Sequence variants of a minibinder against a phage protein of the N4 Gp49/Sf6 gene 66 family

The target is a phage protein (N4 Gp49/phage Sf6 gene 66) family member from Alphaproteobacteria.

Target sequence: MDSLKLGDAAAAAVSKTDNRVTLDSMIAKVEATEYLWPDVMPHMTICVIRLKNGFSLVGKSAPADPENFDLDLGQKFAFEDAVRQMWPLEGYALRERMAGEA

Starting binder sequence: GKPKVKTLEEALAYPEENEEDLVKTIEVGDYTIYIFDSEDEDGNPIYIAVAIYRNEEEEDPEKQSYFYFEFVYDGWFYDIQFDANGKVLSQYAN

Backbone model:
């Protein structure tokens, strides 16, 4: 279980309307995902996401001890880090749309 | 702003110390999530959630994670993950 899913469940549990940013809605906006491992930090996983509107975000993950590097976990954590950055941006956009509709 | 909880001990104590503010308890996978009313530094209402790992058969502390969240309906402020030894595994602040 990861922090994004637990946080989304907590927000859902206290929401009174469907008018909120959900994890599923953020994932649905991800158009492309790419991973890279810089030569200077080969145990750091960098995740670049491009959203359907053309915006991009970068997440990263690295174990403190390089001996603990795991390819799949590094990709999972770097992707989650990138998606986590969408949350405040999507919340702002939702507020702007709501204000424009008034 | 700074999170109200910075350590695993504070996160684990939060449900008992703040029982009066509990608004909901939910179960997600191996986690129990306690959700509380709270306030930010300016007195604006926020939510605090503590997710506690409940699988007693798991003995590896690196596989036992505990989460602390501060959020509102249209935004999110803090997400802190601890292992069972109190090590911060990840931390994010908005």
């Amino acid at each position: 279980m990861d922090s994004l899913k637990l946080g989304d469940a907590a927000a859902a549990a206290v929401s009174k309307t469907d008018n909120r940013v959900t994890l599923d809605s953020m994932i649905a906006k991800v158009e492309a995902t790419e991973y890279l491992w810089p030569d200077v930090m080969p145990h750091m996983t960098i995740c670049v996401i491009r959203l359907k509107n053309g915006f991009s975000l970068v997440g990263k993950s690295a174990p403190a001890d390089p001996e603990n590097f795991d390819l799949d976990l590094g990709q999972k954590f770097a992707f989650e880090d990138a998606v986590r950055q969408m949350w405040p941006l999507e919340g702002y956009a939702l507020r702007e749309r709501m204000a424009g509709e008034a | 702003g700074k999170p109200k909880v910075k350590t695993l001990e504070e996160a684990l104590a939060y449900p008992e110390e703040n029982e009066e503010d509990l608004v909901k308890t939910i179960e997600v996978g191996d986690y129990t999530i306690y959700i509380f009313d709270s306030e930010d530094e300016d007195g604006n209402p926020i939510y605090i959630a503590v997710a506690i790992y409940r699988n007693e058969e798991e003995e590896d502390p690196e596989k036992q994670s505990y989460f602390y969240f501060e959020f509102v309906y249209d935004g999110w402020f803090y997400d802190i993950q601890f292992d069972a030894n109190g090590k911060v595994l990840s931390q994010y602040a908005n």

All structures and binding effects described here are computed predictions, not experimental findings.

1. Tyr47Thr shortens a residue on the binder's third strand that rests against target Val14. The mutation is predicted to be harmless, and the starting design remains the reference, the best design so far. Thr47 makes no stable contact and binder Phe71 also loses Val14, suggesting that this packing is dispensable here.

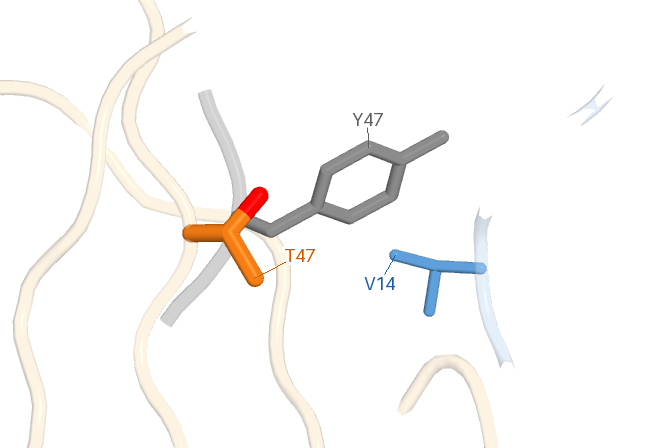
Tyr47Thr beside target Val14, with the old side chain in gray, the new one in orange and the target residue in blue. In every panel, a dashed line is a polar contact in that particular model; a bond that most other predictions lack is treated as absent in the text.

2. Asp37Glu, Phe67Pro and Tyr73Glu come together. Asp37 has no stable partner, Phe67 on the fourth strand covers target Asp2, Ser3 and Leu6, and loop residue Tyr73 grazes target Arg20 and Arg95. Predicted affinity is essentially unchanged, so the reference stands. Pro67 still meets Ser3 and Leu6, while Glu73 contacts target Ser15 and hydrogen-bonds to the backbone of target Lys16. Gains and losses may cancel.

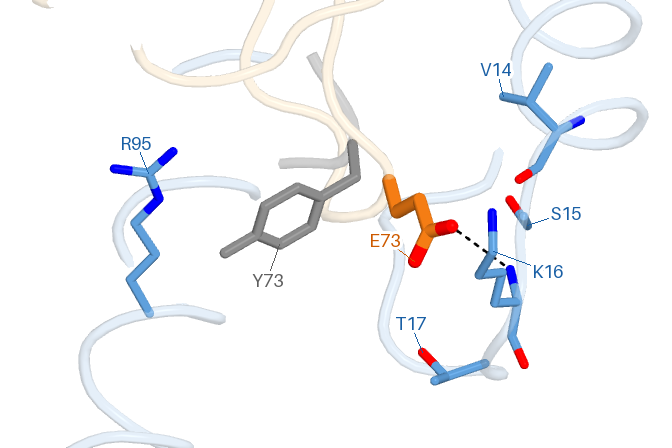
Tyr73Glu with target Ser15, Lys16 and Arg95.

3. Ile26Phe enlarges a first-strand residue lying on target Ala9 and Ala13, while Tyr31Val shrinks a second-strand residue lying on target Met1 and Leu6. The pair is inferior by the score and is dropped. No reliable binding pose emerges, so crowding at the alanines and lost coverage of Leu6 are only possible explanations.

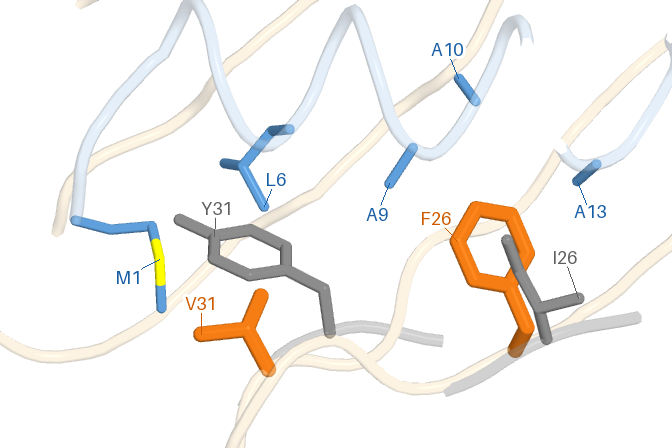
Ile26Phe and Tyr31Val with target Met1, Leu6, Ala9 and Ala13.

4. Phe69Arg replaces a fourth-strand ring that sits against target Ser3, Leu6 and Gly7. It is expected to reduce affinity and is not kept. The binder cannot be placed with confidence, perhaps because a flexible, charged side chain suits this uncharged helical patch poorly.

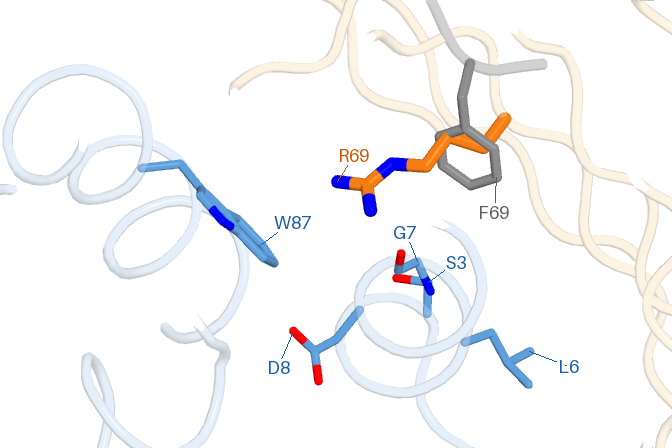
Phe69Arg with target Ser3, Leu6 and Gly7.

5. Phe69Tyr adds a hydroxyl to the same ring over target Ser3, Leu6 and Gly7. This mutation is expected to enhance affinity and enters the reference. Tyr69 retains the packing against Leu6 and Gly7 and hydrogen-bonds to the Ser3 backbone, which probably anchors the ring without sacrificing its fit.

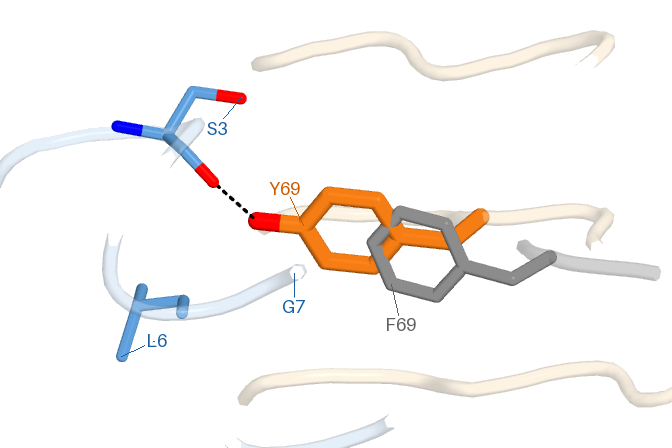
Phe69Tyr with target Ser3, Leu6 and Gly7.

6. Lys87Asn, in a loop, and Leu89His, on the sixth strand, alter residues that only brush target Asn68 and Phe77, respectively. The predicted effect is neutral, and neither is retained. The new side chains find no lasting partners, and such marginal contacts apparently cost little to lose.

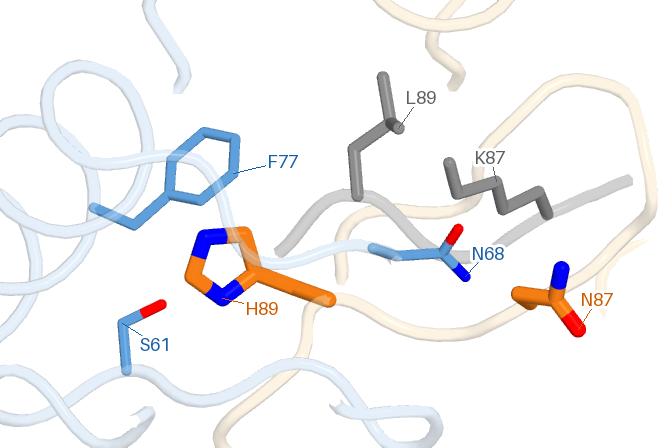
Lys87Asn and Leu89His with target Asn68 and Phe77.

7. Val28Phe enlarges a first-strand contact with target Leu6, and Tyr69Glu replaces the ring that engages target Ser3, Leu6 and Gly7. The combination is predicted to be very harmful and is discarded. It yields no dependable pose. A carboxylate in place of the ring is a plausible cause, although crowding by Phe28 cannot be excluded.

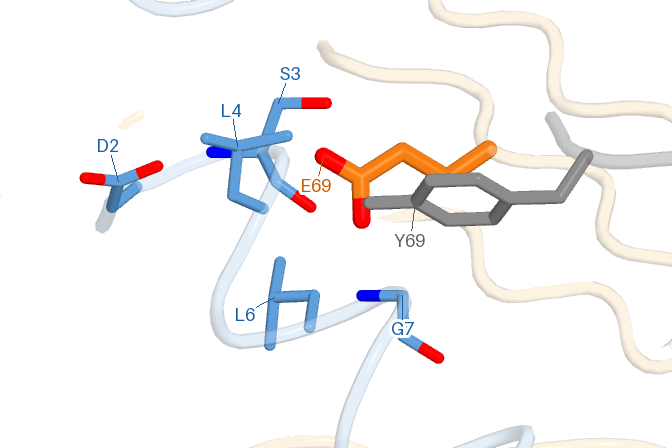
Tyr69Glu, with the variant overlaid on the earlier design's pose, near target Ser3, Leu6 and Gly7.

8. Tyr31Met exchanges the ring over target Met1 and Leu6 for a flexible chain. By the score it is far inferior, so Tyr31 stays. The modelled binding mode becomes uncertain, suggesting that hydrophobicity alone cannot replace the broad, rigid tyrosine.

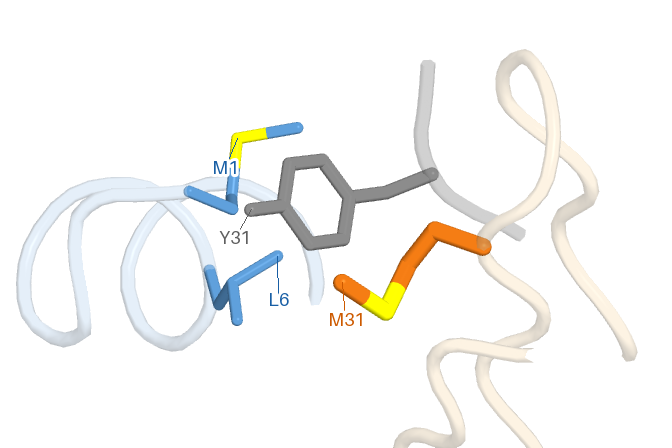
Tyr31Met with target Met1 and Leu6.

9. Tyr69Thr puts a short hydroxyl-bearing residue where tyrosine bonds to target Ser3 and covers Leu6 and Gly7. It is expected to hurt greatly and is rejected. Thr69 has no persistent contact, and binder Asp74 loses its salt bridge to target Arg95. The hydroxyl seems useful only with a ring to carry it to the helix.

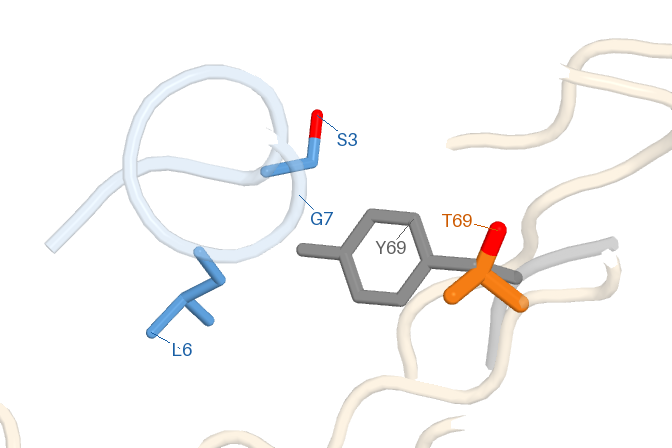
Tyr69Thr with target Ser3, Leu6 and Gly7.

10. This trial combines Phe67Ala, Tyr69Phe and Asp79Glu. Both original rings engage target Ser3 and Leu6, and Asp79 on the fifth strand pairs with target Arg84. The set is expected to reduce affinity, leaving the reference unchanged. Glu79 keeps the salt bridge and hydrogen-bonds to Ser3, but Ala67 loses contact and Phe69 lacks the backbone bond. The latter probably contributes, given trial 5.

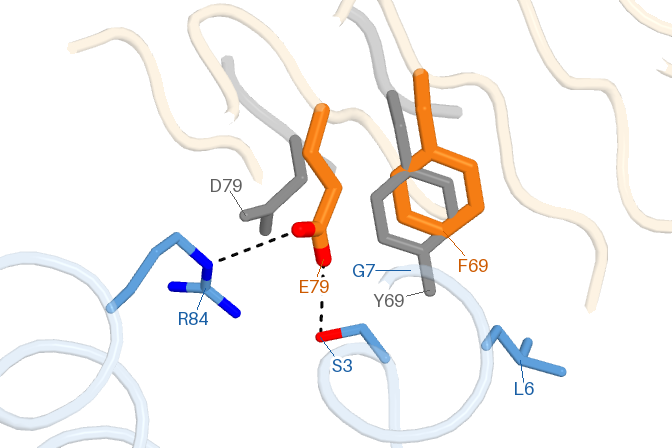
Tyr69Phe and Asp79Glu with target Ser3, Leu6, Gly7 and Arg84.

11. Tyr47Leu alters a contact with target Val14, while Gly75Lys adds a side chain where the fifth strand skims target Trp87. The pair is predicted to be harmful and is set aside. Leu47 still meets Val14, Lys75 finds no steady partner, and binder Asp74 trades its salt bridge with target Arg95 for contact with Trp87. Since position 47 tolerates threonine, the lysine is the likelier cause, though it is not tested alone.

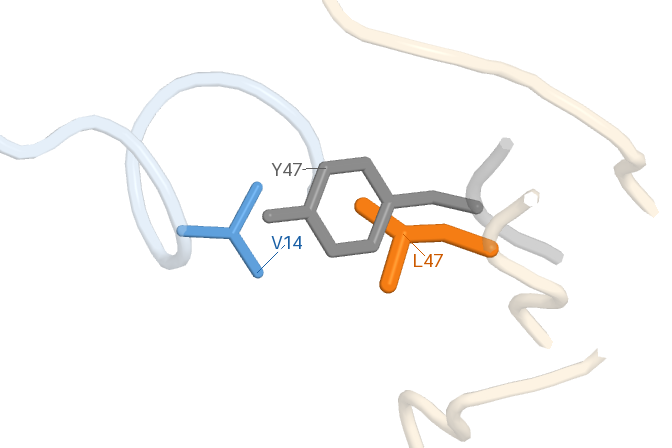
Tyr47Leu with target Val14.

12. Tyr73Glu is paired with Gly75Asn. In the reference, Tyr73 lies on target Val14 and bonds to its backbone, while Gly75 skims target Trp87. The variant is superior by the score and becomes the reference. Glu73 takes over the salt bridge to target Arg95 from binder Asp74, which now contacts target Val21 and hydrogen-bonds to its backbone. Asn75 merely grazes target Pro88. The rearranged loop contacts may explain the gain, which cannot be assigned to either mutation alone.

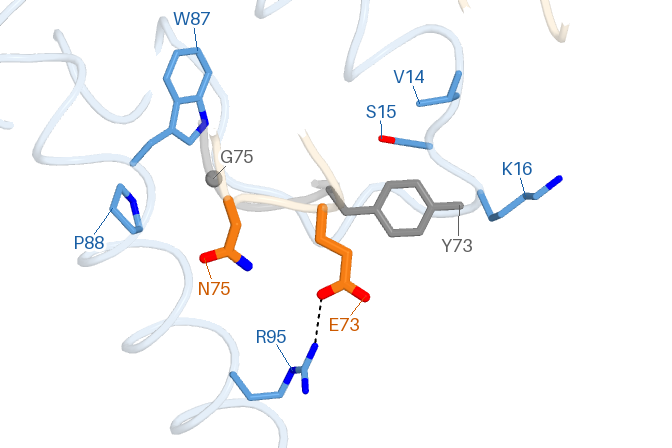
Tyr73Glu and Gly75Asn with target Val14, Trp87, Pro88 and Arg95.

13. Gly29Trp enlarges a loop residue that scarcely reaches target Met1, and Phe71Ile replaces a fourth-strand ring spanning target Ala10, Ala11 and Val14. Together they are expected to hurt and are not adopted. Trp29 gains target Lys5 and Leu6, but Ile71 loses Val14 and binder Asp74 leaves target Val21 and Gly91. These losses may outweigh the added packing.

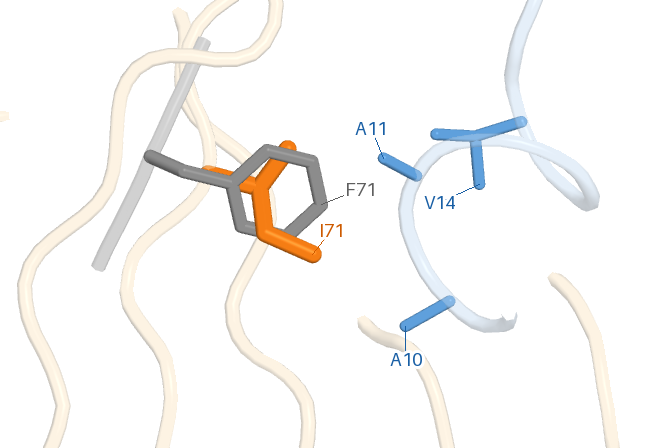
Phe71Ile with target Ala10, Ala11 and Val14.

14. Ile35Phe changes a second-strand residue facing target Ala10 and Val14, while Phe67Ile replaces the ring on target Asp2, Ser3 and Leu6. A large reduction in affinity is expected, and the reference holds. Without a trustworthy pose, contacts cannot explain the result, although Phe35 may be too bulky.

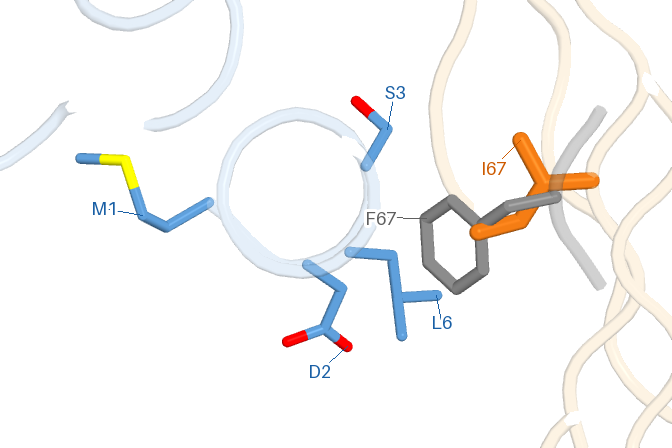
Phe67Ile with target Asp2, Ser3 and Leu6.

15. Val23Ile extends a first-strand residue at the fringe of target Val14, and Phe67Lys substitutes for the ring over target Asp2, Ser3 and Leu6. The variant is far inferior by the score and goes no further. Ile23 remains peripheral, and Lys67 keeps Ser3 and Leu6 but not Asp2. Placing a charge beside the leucine may be costly.

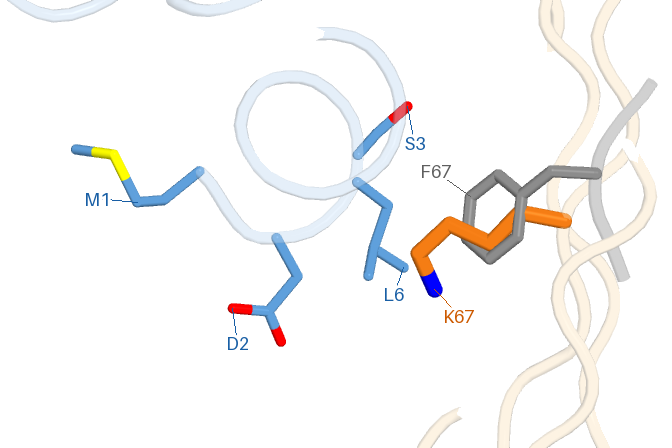
Phe67Lys with target Asp2, Ser3 and Leu6.

16. Glu62Val, Glu73Gly and Tyr92Phe are introduced together. Loop residue Glu62 has no stable contact, Glu73 pairs with target Arg95, and Tyr92 on the sixth strand rests on target Arg84. The set is predicted to be helpful, and all three enter the reference. Val62 reaches target Leu73, Phe92 stays on Arg84, and Gly73 gives up the salt bridge. New hydrophobic packing may contribute, but the individual effects are unresolved.

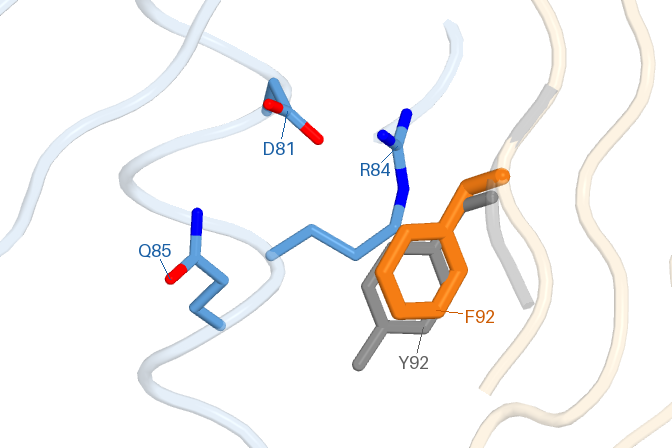
Tyr92Phe with target Asp81, Arg84 and Gln85.

17. Phe67Val and Phe71Leu replace two rings, one on target Asp2, Ser3 and Leu6, the other on target Ala10, Ala11 and Val14. They are expected to reduce affinity sharply, so both phenylalanines stay. Val67 retains only Ser3 and Leu71 only Ala10, suggesting that together the smaller side chains cover too little of the helix.

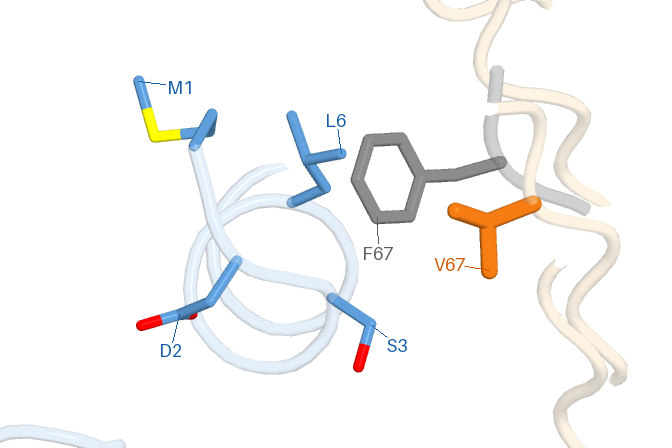
Phe67Val with target Asp2, Ser3 and Leu6.

18. Lys63Trp changes a loop residue with no stable target contact. The mutation is predicted to be harmful and is not carried forward. Trp63 finds no partner either, and neighbouring Val62 loses target Leu73, possibly because the bulky ring disturbs the loop.

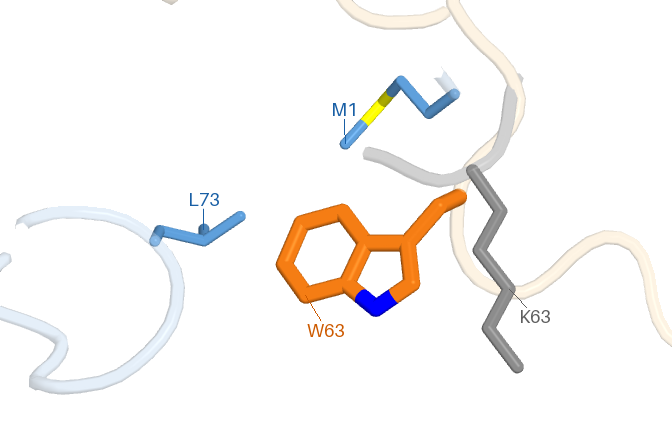
Lys63Trp with target Met1 and Leu73.

The best design overall is that of trial 16, which is far superior to the start by the score and has a confidently predicted interface. It differs from the start by Glu62Val, Phe69Tyr, Tyr73Gly, Gly75Asn and Tyr92Phe.

Final binder sequence: GKPKVKTLEEALAYPEENEEDLVKTIEVGDYTIYIFDSEDEDGNPIYIAVAIYRNEEEEDPVKQSYFYYEFVGDNWFYDIQFDANGKVLSQFAN

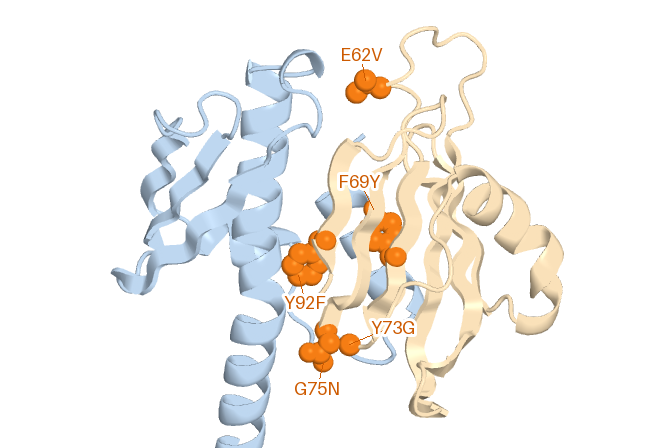
The final complex, with the target in pale blue, the binder in pale orange and side chains that differ from the start as orange spheres.

The predictions favor a binder whose sheet presents a hydrophobic, aromatic face to the target helix from Ser3 to Val14. The clearest preferences are for tyrosine at binder position 69, combining packing with backbone hydrogen bonding, and at position 31, covering target Met1 and Leu6. Binder Phe67 and Phe71, with the aliphatic Ile26, Val28, Ile33 and Ile35, extend this face. Their support is less direct, since Ile33 is never varied, the others change only in combinations, and one variant tolerates Pro67.

Around this core, the favored design sets binder Asp79 and Phe92 against target Arg84, binder Trp76 against target Gly7, Ala11 and Trp87, binder Asp74 at the backbone of target Val21, and the small hydrophobic binder Val62 on target Leu73. The predictions argue against short or charged residues at binder position 69, loss of the ring at 31 and tryptophan at 63. More tentatively, they disfavor aliphatic replacements at 67 and 71, lysine at 67 or 75, and phenylalanine at 26, 28 or 35.